# Substitutions in a nanobody designed against an Acb2/Tad1 hairpin protein

The target was an Acb2/Tad1 hairpin domain-containing protein from Pseudomonadota, or possibly one domain of it.

Target sequence: MKEQHAKIKGYRDLSADEIALMNEGKDLAQKVGEFVGKLEAAEFAKSNLEVPDKRWLAIGKTDLQKGFMAVIRSIAKPTTF

Starting nanobody, numbered sequentially along the chain: QVQLVESGGGLVQPGGRLRLSCAASGFNIRYYYLQWYRQSPGTERELVAAIFGSDGTTDYGDSVKGRFTISRDNAKTTVYLEMNSLKPEDTATYYCSAKGLFFEYWGRGTQVTVSS

Here is the predicted structure of the unmutated complex.
């Protein structure tokens, strides 16, 4: 039975392979998020170790978010912006 | 709708056991950094235990290491905290959290009281 995709404004129909690549990309972004989350939690660990610099961590988190959004978008090849 | 709901708290005597559950709905816990925190009134929030949803790697606060075990069940979308050899110092509200790159979720907490 064929799966039909509802068209989202500005996006073309995606193949099953393209959807799988986008999902793989989202899974990788979430795994990177686990590491960032661990660093963000460090201040609550009541440890002798210095916590990560919050400013650099926030910059890095934002850049990772932007980077993954762009990479995943490249798979979808949207027809408009 | 995304939710984290803790359960399993209660009153227990020193040396006792409890198992906390954190049921997740509306998202896949597989690739979230899953955490248990605790907090008593007038104190700062403390990270108790954490588990990587992806590979199950765990980490524990020094005060609970050897007594507490974090785990998850991806099929039930649930995170657990097995608490053994409980002490009065473990008395707190326990919160479940899930952190991803884009989103962070928190439960409302469940109370654990360790008293004679």
């Amino acid at each position: 039975m064929k799966e039909q995709h509802a068209k989202i404004k500005g996006y073309r129909d995606l193949s099953a392979d393209e959807i799988a690549l986008m999902n793989e990309g989202k899974d990788l972004a979430q795994k990177v998020g686990e590491f960032v989350g661990k660093l963000e939690a460090a201040e609550f660990a009541k440890s002798n170790l210095e916590v990560p610099d919050k400013r650099w961590l926030a910059i890095g988190k934002t850049d990772l978010q932007k980077g993954f959004m762009a990479v995943i978008r490249s798979i979808a090849k949207p027809t408009t912006f | 709708q995304v939710q984290l709901v803790e359960s399993g708290g209660g009153l227990v005597q020193p040396g006792g056991r409890l198992r906390l559950s954190c049921a997740a709905s509306g998202f896949n816990i597989r690739y979230y950094y899953l955490q248990w925190y605790r907090q008593s009134p007038g104190t700062e929030r403390e990270l108790v235990a954490a588990i990587f949803g992806s590979d199950g790697t765990t980490d524990y606060g020094d005060s609970v290491k050897g007594r507490f075990t974090i785990s998850r069940d991806n099929a039930k979308t649930t995170v657990y905290l097995e608490m053994n050899s409980l002490k009065p110092e473990d008395t707190a509200t326990y919160y479940c959290s899930a952190k991803g790159l884009f989103f962070e979720y928190w439960g409302r907490g469940t109370q654990v009281t360790v008293s004679s």

Every structure and outcome here was predicted by a model, and experiments might tell a different story.

## 1. Y31H/K99A

Y31H/K99A was predicted to be advantageous. In the binder's CDR1, Tyr31 had rested against target Gln30, and histidine kept that contact while adding a hydrogen bond. In CDR3, Lys99 had leaned on target Gly37, whereas alanine only grazed Gly33 and Gly37. Either change could have supplied the gain, and both were carried forward.

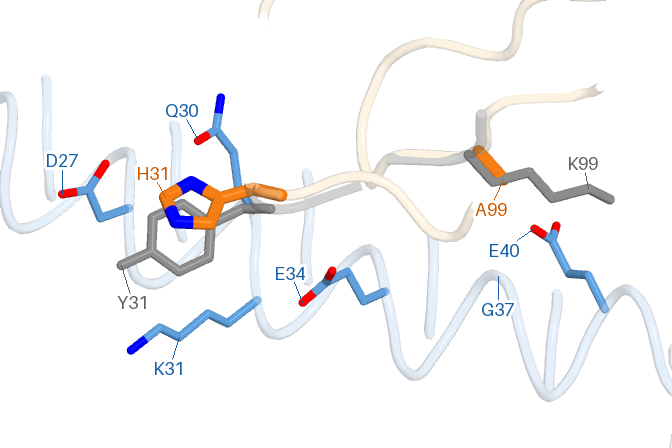
Y31H/K99A near target Gln30 and Gly37, with old side chains in gray, new ones in orange and target residues in blue. Only one of the repeated predictions is pictured each time, with dashes for its possible hydrogen bonds; the discussion ignores those that don't recur across predictions.

## 2. Y33N

The calculation strongly disfavored Y33N. The binder's Tyr33, in CDR1, had covered Glu34, Gly37 and Lys38 on a target helix, and with asparagine the complex could not be modelled reliably. A glycine leaves a flat patch on a helix, and a small amide was probably a poor replacement for the ring lying over it.

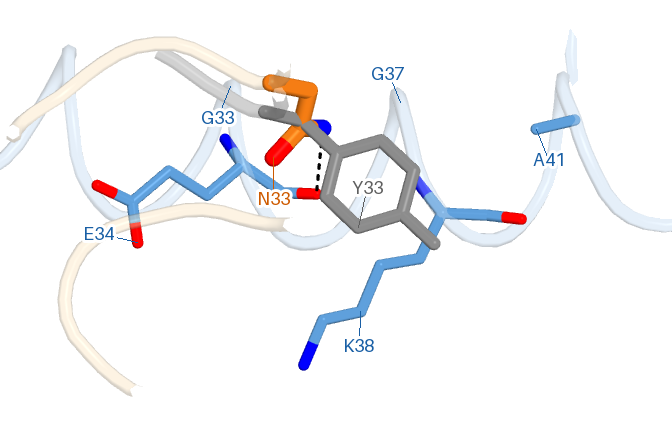
Y33N with target Glu34, Gly37 and Lys38.

## 3. S54L

S54L, in CDR2, was computed to be unfavorable. Binder Ser54 had hydrogen-bonded to target Glu34 through both its backbone and its side chain. Leucine kept the backbone bond and reached target Lys31, but it had no hydroxyl to offer. Trading a polar bond for a greasy contact apparently did not pay.

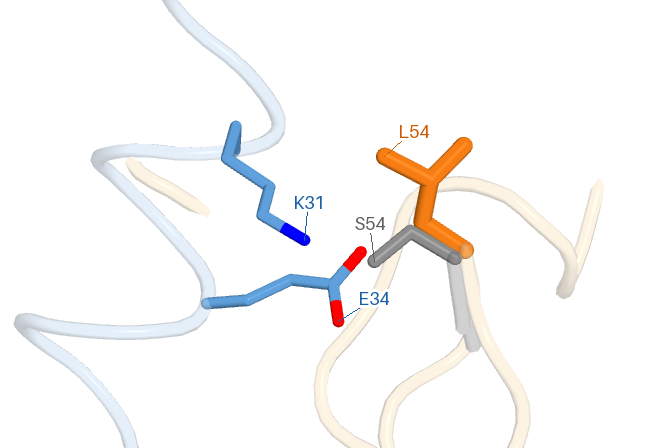
S54L beside target Lys31 and Glu34.

## 4. G100D

G100D was favored by the calculation and joined the best design so far. Gly100, in CDR3, had just brushed target Gly33 and Lys61, and aspartate made no lasting contact at all. Elsewhere, binder Leu101 picked up target Phe68, but His31 loosened from target Gln30, Tyr33 left target Lys38, and Asp55 came near the like-charged target Glu34. These mixed shifts did not explain the gain.

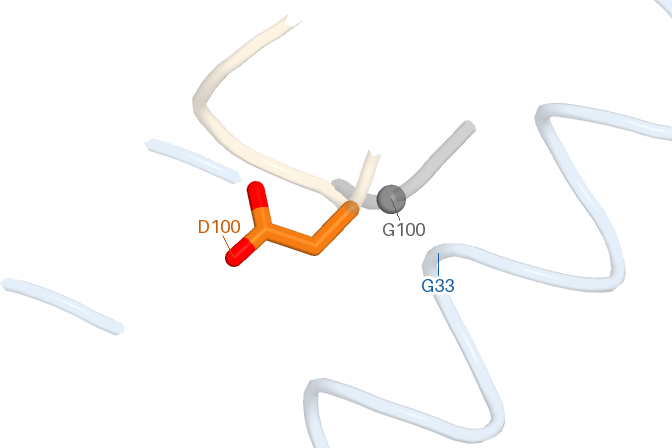
G100D near target Gly33.

## 5. F52H/L101N

F52H/L101N was predicted to be severely damaging, and it yielded no trustworthy complex. Phe52, in CDR2, had lain against target Glu34 and Lys38. Leu101, in CDR3, had nestled among target Gly33, Leu64, Gln65 and Phe68, with a backbone hydrogen bond to Gln65. Two hydrophobic side chains became polar at once, so the blame could not be divided from this variant alone.

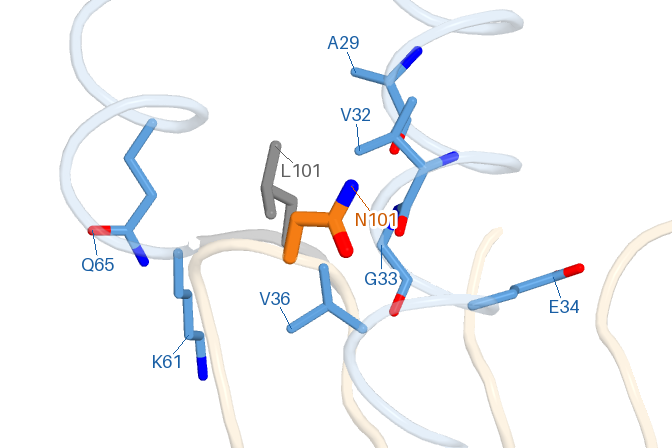
L101N, laid onto the earlier design's pose, with target Gly33, Lys61 and Gln65.

## 6. F102S

F102S was computed to be highly unfavorable. The ring of binder Phe102, in CDR3, had pressed against target Gln65 and Met69, while serine scarcely reached Gln65. Next door, Leu101 gained target Val36 but lost Phe68. Methionine is a good partner for an aromatic ring, and removing that ring probably undermined the hydrophobic contact of both CDR3 residues.

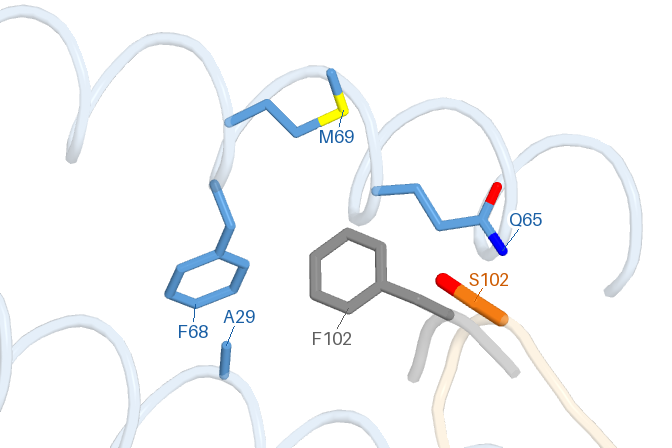
F102S facing target Gln65, Phe68 and Met69.

## 7. S54Q/L101Q

The calculation strongly disfavored S54Q/L101Q and found no dependable binding arrangement. Binder Ser54 had touched target Gln30 and bonded to Glu34, while Leu101 had sat against target Leu64 and Phe68. Glutamine may have been too long for the first site and too polar for the second, though the effects were not separated.

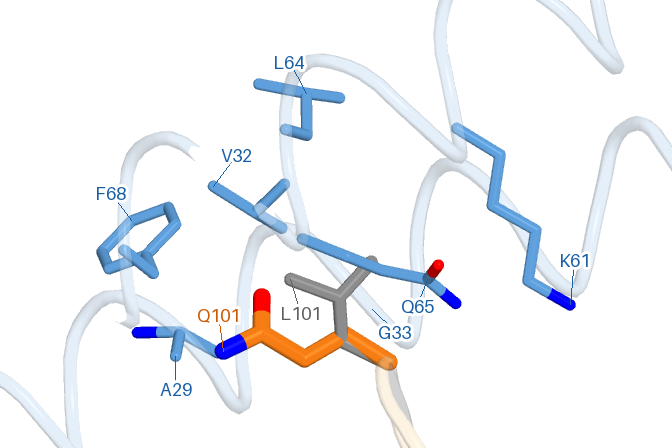
L101Q, laid onto the earlier design's pose, near target Leu64, Gln65 and Phe68.

## 8. Y32R

Y32R was predicted to be tolerated, with essentially no change. Although this CDR1 position lay between binder residues 31 and 33, neither tyrosine nor arginine held a contact with the target, which probably explains the indifference. Tyr32 stayed.

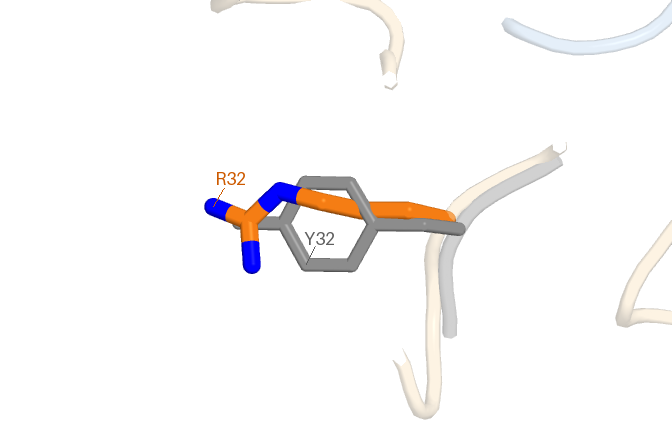
Y32R, with no target residue close enough to be drawn.

## 9. F52H

On its own, F52H was computed to be very unfavorable. Binder Phe52 had spanned target Glu34 and Lys38. Histidine kept Glu34 and even hydrogen-bonded to it, but let go of Lys38, which instead met binder Tyr33 and formed a salt bridge with binder Asp59. Notice that the new polar contacts did not rescue the variant. The larger, nonpolar ring seems to have mattered more, perhaps by covering the carbon stems of both charged residues.

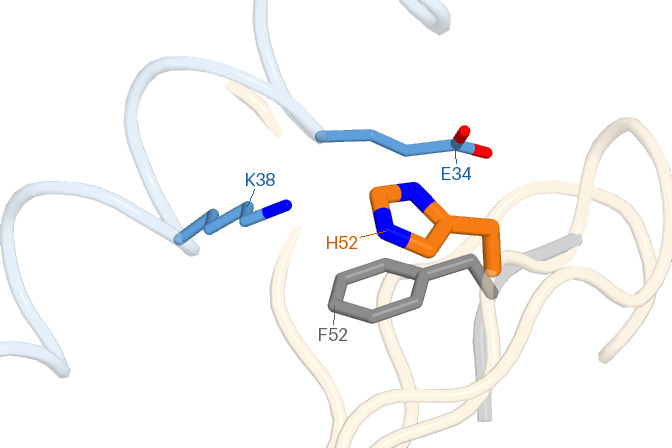
F52H beside target Glu34 and Lys38.

## 10. Y33F/S54G

Y33F/S54G was predicted to be highly damaging. Each substitution removed a hydroxyl from the binder. Phe33 stayed over target Gly37, but exchanged the tyrosine's contacts with Gly33 and Glu34 for one with Lys38. Gly54 kept the backbone bond to target Glu34 while losing the side-chain bond and the contact with Gln30. Both changes thinned the hold around Glu34, a plausible cause of the decline.

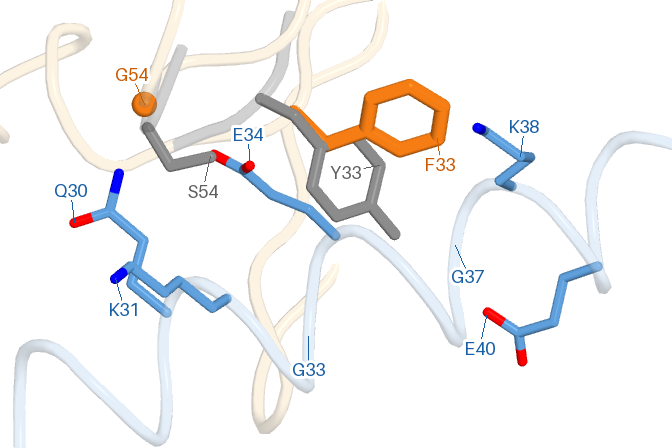
Y33F/S54G along the target helix bearing Gln30, Glu34, Gly37 and Lys38.

## 11. L101F

The calculation strongly disfavored L101F, which could not be placed on the target with confidence. Phenylalanine is hydrophobic like leucine, so greasiness alone was not enough here. The space that binder Leu101 had occupied between target Gly33, Leu64, Gln65 and Phe68 probably suited a compact, branched side chain better than a broad, rigid ring.

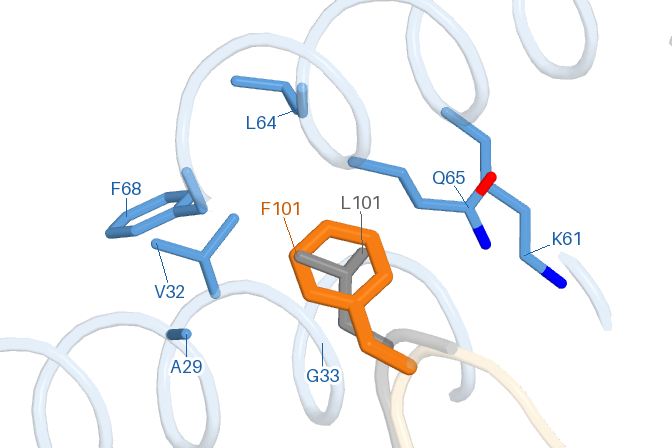
L101F among target Gly33, Leu64, Gln65 and Phe68.

## 12. S54Y

S54Y was computed to be unfavorable. Like leucine earlier, the binder's tyrosine met target Lys31 and kept the backbone bond to Glu34, but the serine's side-chain bond and its contact with Gln30 were gone. Tyrosine does have a hydroxyl, though presumably too far from the backbone to do the same job.

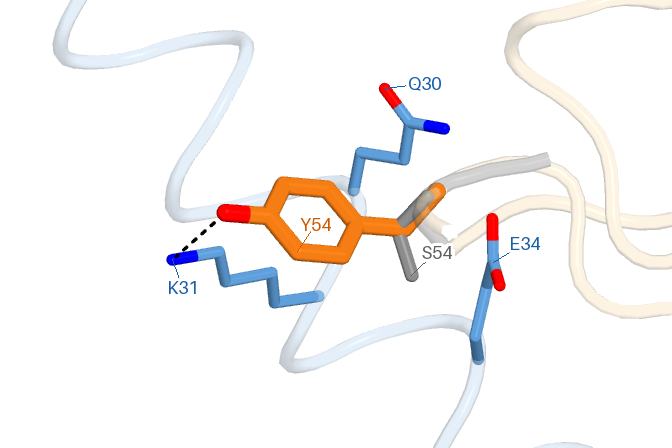
S54Y with target Gln30, Lys31 and Glu34.

## 13. N28T/H31R

N28T/H31R was predicted to be advantageous, and both CDR1 substitutions were carried forward. Binder residue 28 had no sustained target contact before or after. His31 had by now only skimmed target Gln30, whereas arginine lay along Lys26 and Gln30 and formed a salt bridge with Asp27. Its length and positive charge offered the likelier explanation, but Thr28 was never tested separately.

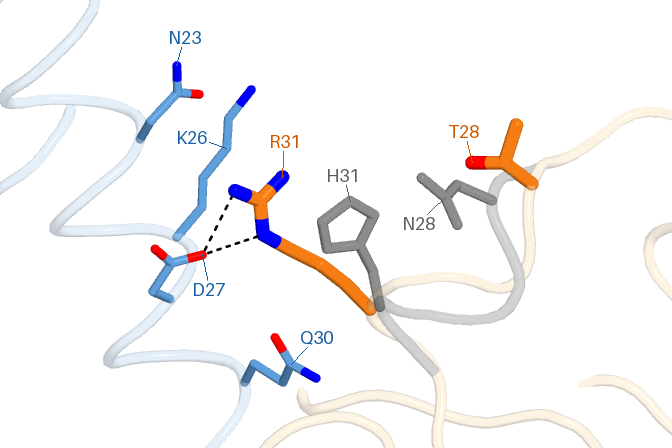
N28T/H31R near target Asn23, Lys26, Asp27 and Gln30.

## 14. R31S/Y33R

R31S/Y33R was computed to be strongly unfavorable. Binder Ser31 gave up the salt bridge to target Asp27 and hardly met Gln30. Arg33 stayed over target Gly37, hydrogen-bonded to the Gly33 backbone and made a salt bridge with Glu40, but lost Glu34. Meanwhile, framework residues Arg45, Glu46 and Leu47 lost contacts with target Phe44 and Lys46, including a backbone hydrogen bond. The new salt bridge evidently did not make up for such widespread losses.

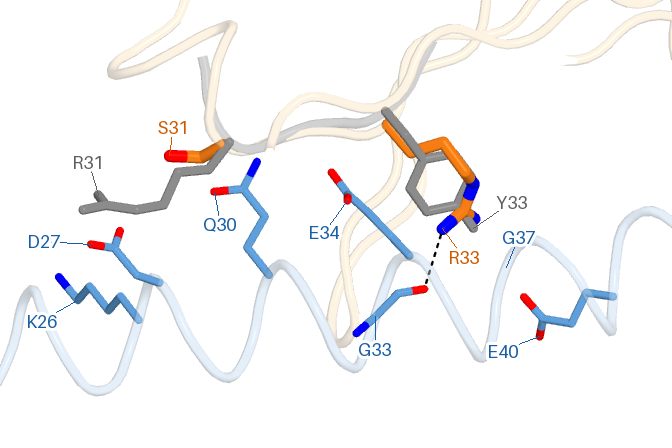
R31S/Y33R with target Asp27, Gln30, Gly33, Gly37 and Glu40.

## 15. S54G/L101F

S54G/L101F was heavily disfavored by the calculation and gave no reliable complex. Glycine removed the binder side chain that had bonded to target Glu34, and phenylalanine again replaced the leucine beside target Leu64 and Phe68. L101F alone had had the same effect, so this variant said little about Gly54.

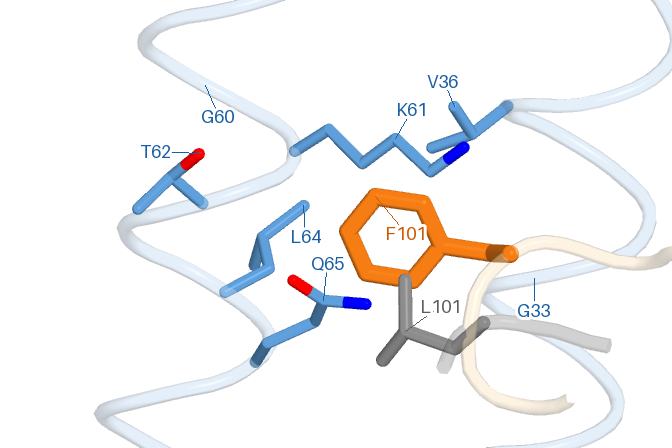
L101F near target Gly33, Val36, Leu64 and Gln65.

## 16. R31G/Y33D

R31G/Y33D was predicted to be severely damaging, leaving the binder's placement uncertain. Glycine removed the arginine that had paired with target Asp27. Aspartate replaced the ring over target Gly33, Glu34 and Gly37 with a negative charge, on a helix already carrying Glu34 and Glu40. Lost contact and repulsion could both have contributed.

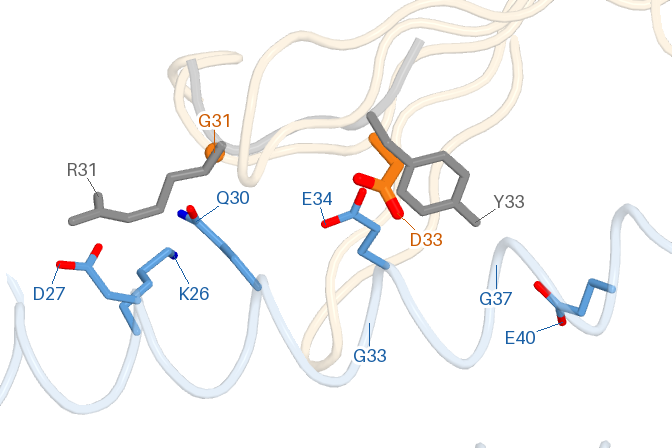
R31G/Y33D with target Asp27, Glu34, Gly37 and Glu40.

## 17. F52I/S54F

The calculation strongly disfavored F52I/S54F. Binder Ile52 touched target Glu34 but, like histidine before it, missed Lys38. Phe54 kept target Lys31 and the backbone bond to Glu34, yet lost Gln30 and the side-chain bond. Binder Arg31 also slipped off target Lys26. Both substitutions repeated losses seen earlier, and new contacts by binder Tyr33 and Leu47 apparently did not compensate.

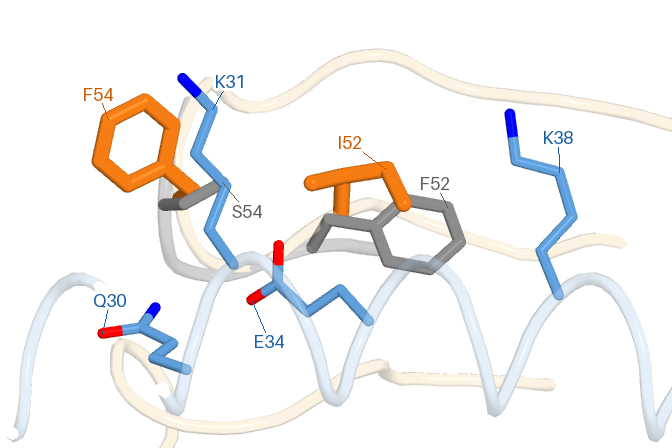
F52I/S54F beside target Gln30, Lys31, Glu34 and Lys38.

## 18. S54T/L101G

S54T/L101G was computed to be highly unfavorable, and the binder settled in a different orientation. Thr54 held none of the serine's contacts with target Gln30, Lys31 and Glu34. Gly101 made only glancing contact with target Ala29, Gln65, Phe68 and Met69. Losing the leucine may have freed the binder to move, so this was no clean test of threonine.

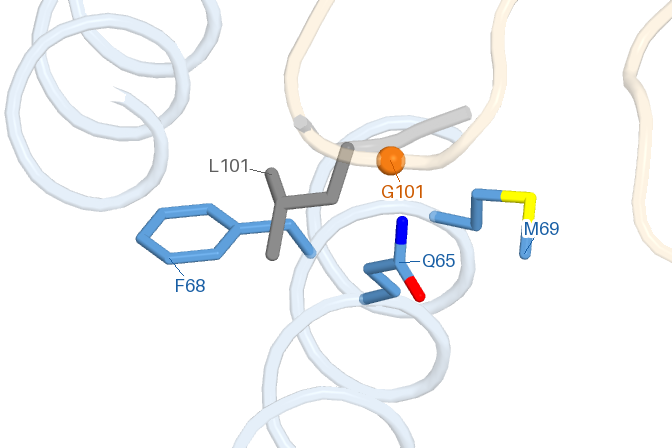
L101G near target Gln65, Phe68 and Met69, with the old binder laid onto the new pose.

## What this target wants from a binder

The best design overall came from variant 13 and differed from the start by N28T/Y31R/K99A/G100D. Its interface was modelled with confidence, and the calculation favored it over the starting nanobody by a wide margin.

Final sequence: QVQLVESGGGLVQPGGRLRLSCAASGFTIRRYYLQWYRQSPGTERELVAAIFGSDGTTDYGDSVKGRFTISRDNAKTTVYLEMNSLKPEDTATYYCSAADLFFEYWGRGTQVTVSS

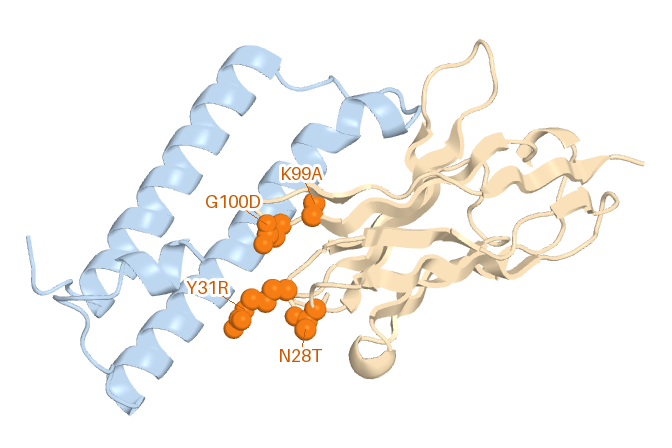
The final complex, with the target in pale blue, the binder in pale orange and the side chains that differ from the start as orange spheres.

Along the target helix from Lys26 to Lys38, the predictions favored a long, positive side chain at binder position 31 to reach Asp27, tyrosine at 33 to cover Gly33 and Gly37, and phenylalanine at 52 across Glu34 and Lys38. At 54 they favored serine, whose short hydroxyl bonded to Glu34 alongside the backbones of binder residues 53 and 54.

Against the target surface from Leu64 to Met69, they favored leucine at binder position 101 and phenylalanine at 102. Framework residues Tyr37, Arg45, Glu46 and Leu47 completed the interface at target Phe44 and Lys46, although none was substituted. Binder Asp55 remained near the like-charged target Glu34 and also went untested.

The predictions argued against shrinking the rings at 33, 52 or 102, adding bulk at 54, or replacing Leu101, even with a larger hydrophobic residue. New hydrogen bonds and salt bridges did not redeem variants that gave up this core. The computed gains all came from substitutions around it, at binder positions 28, 31, 99 and 100.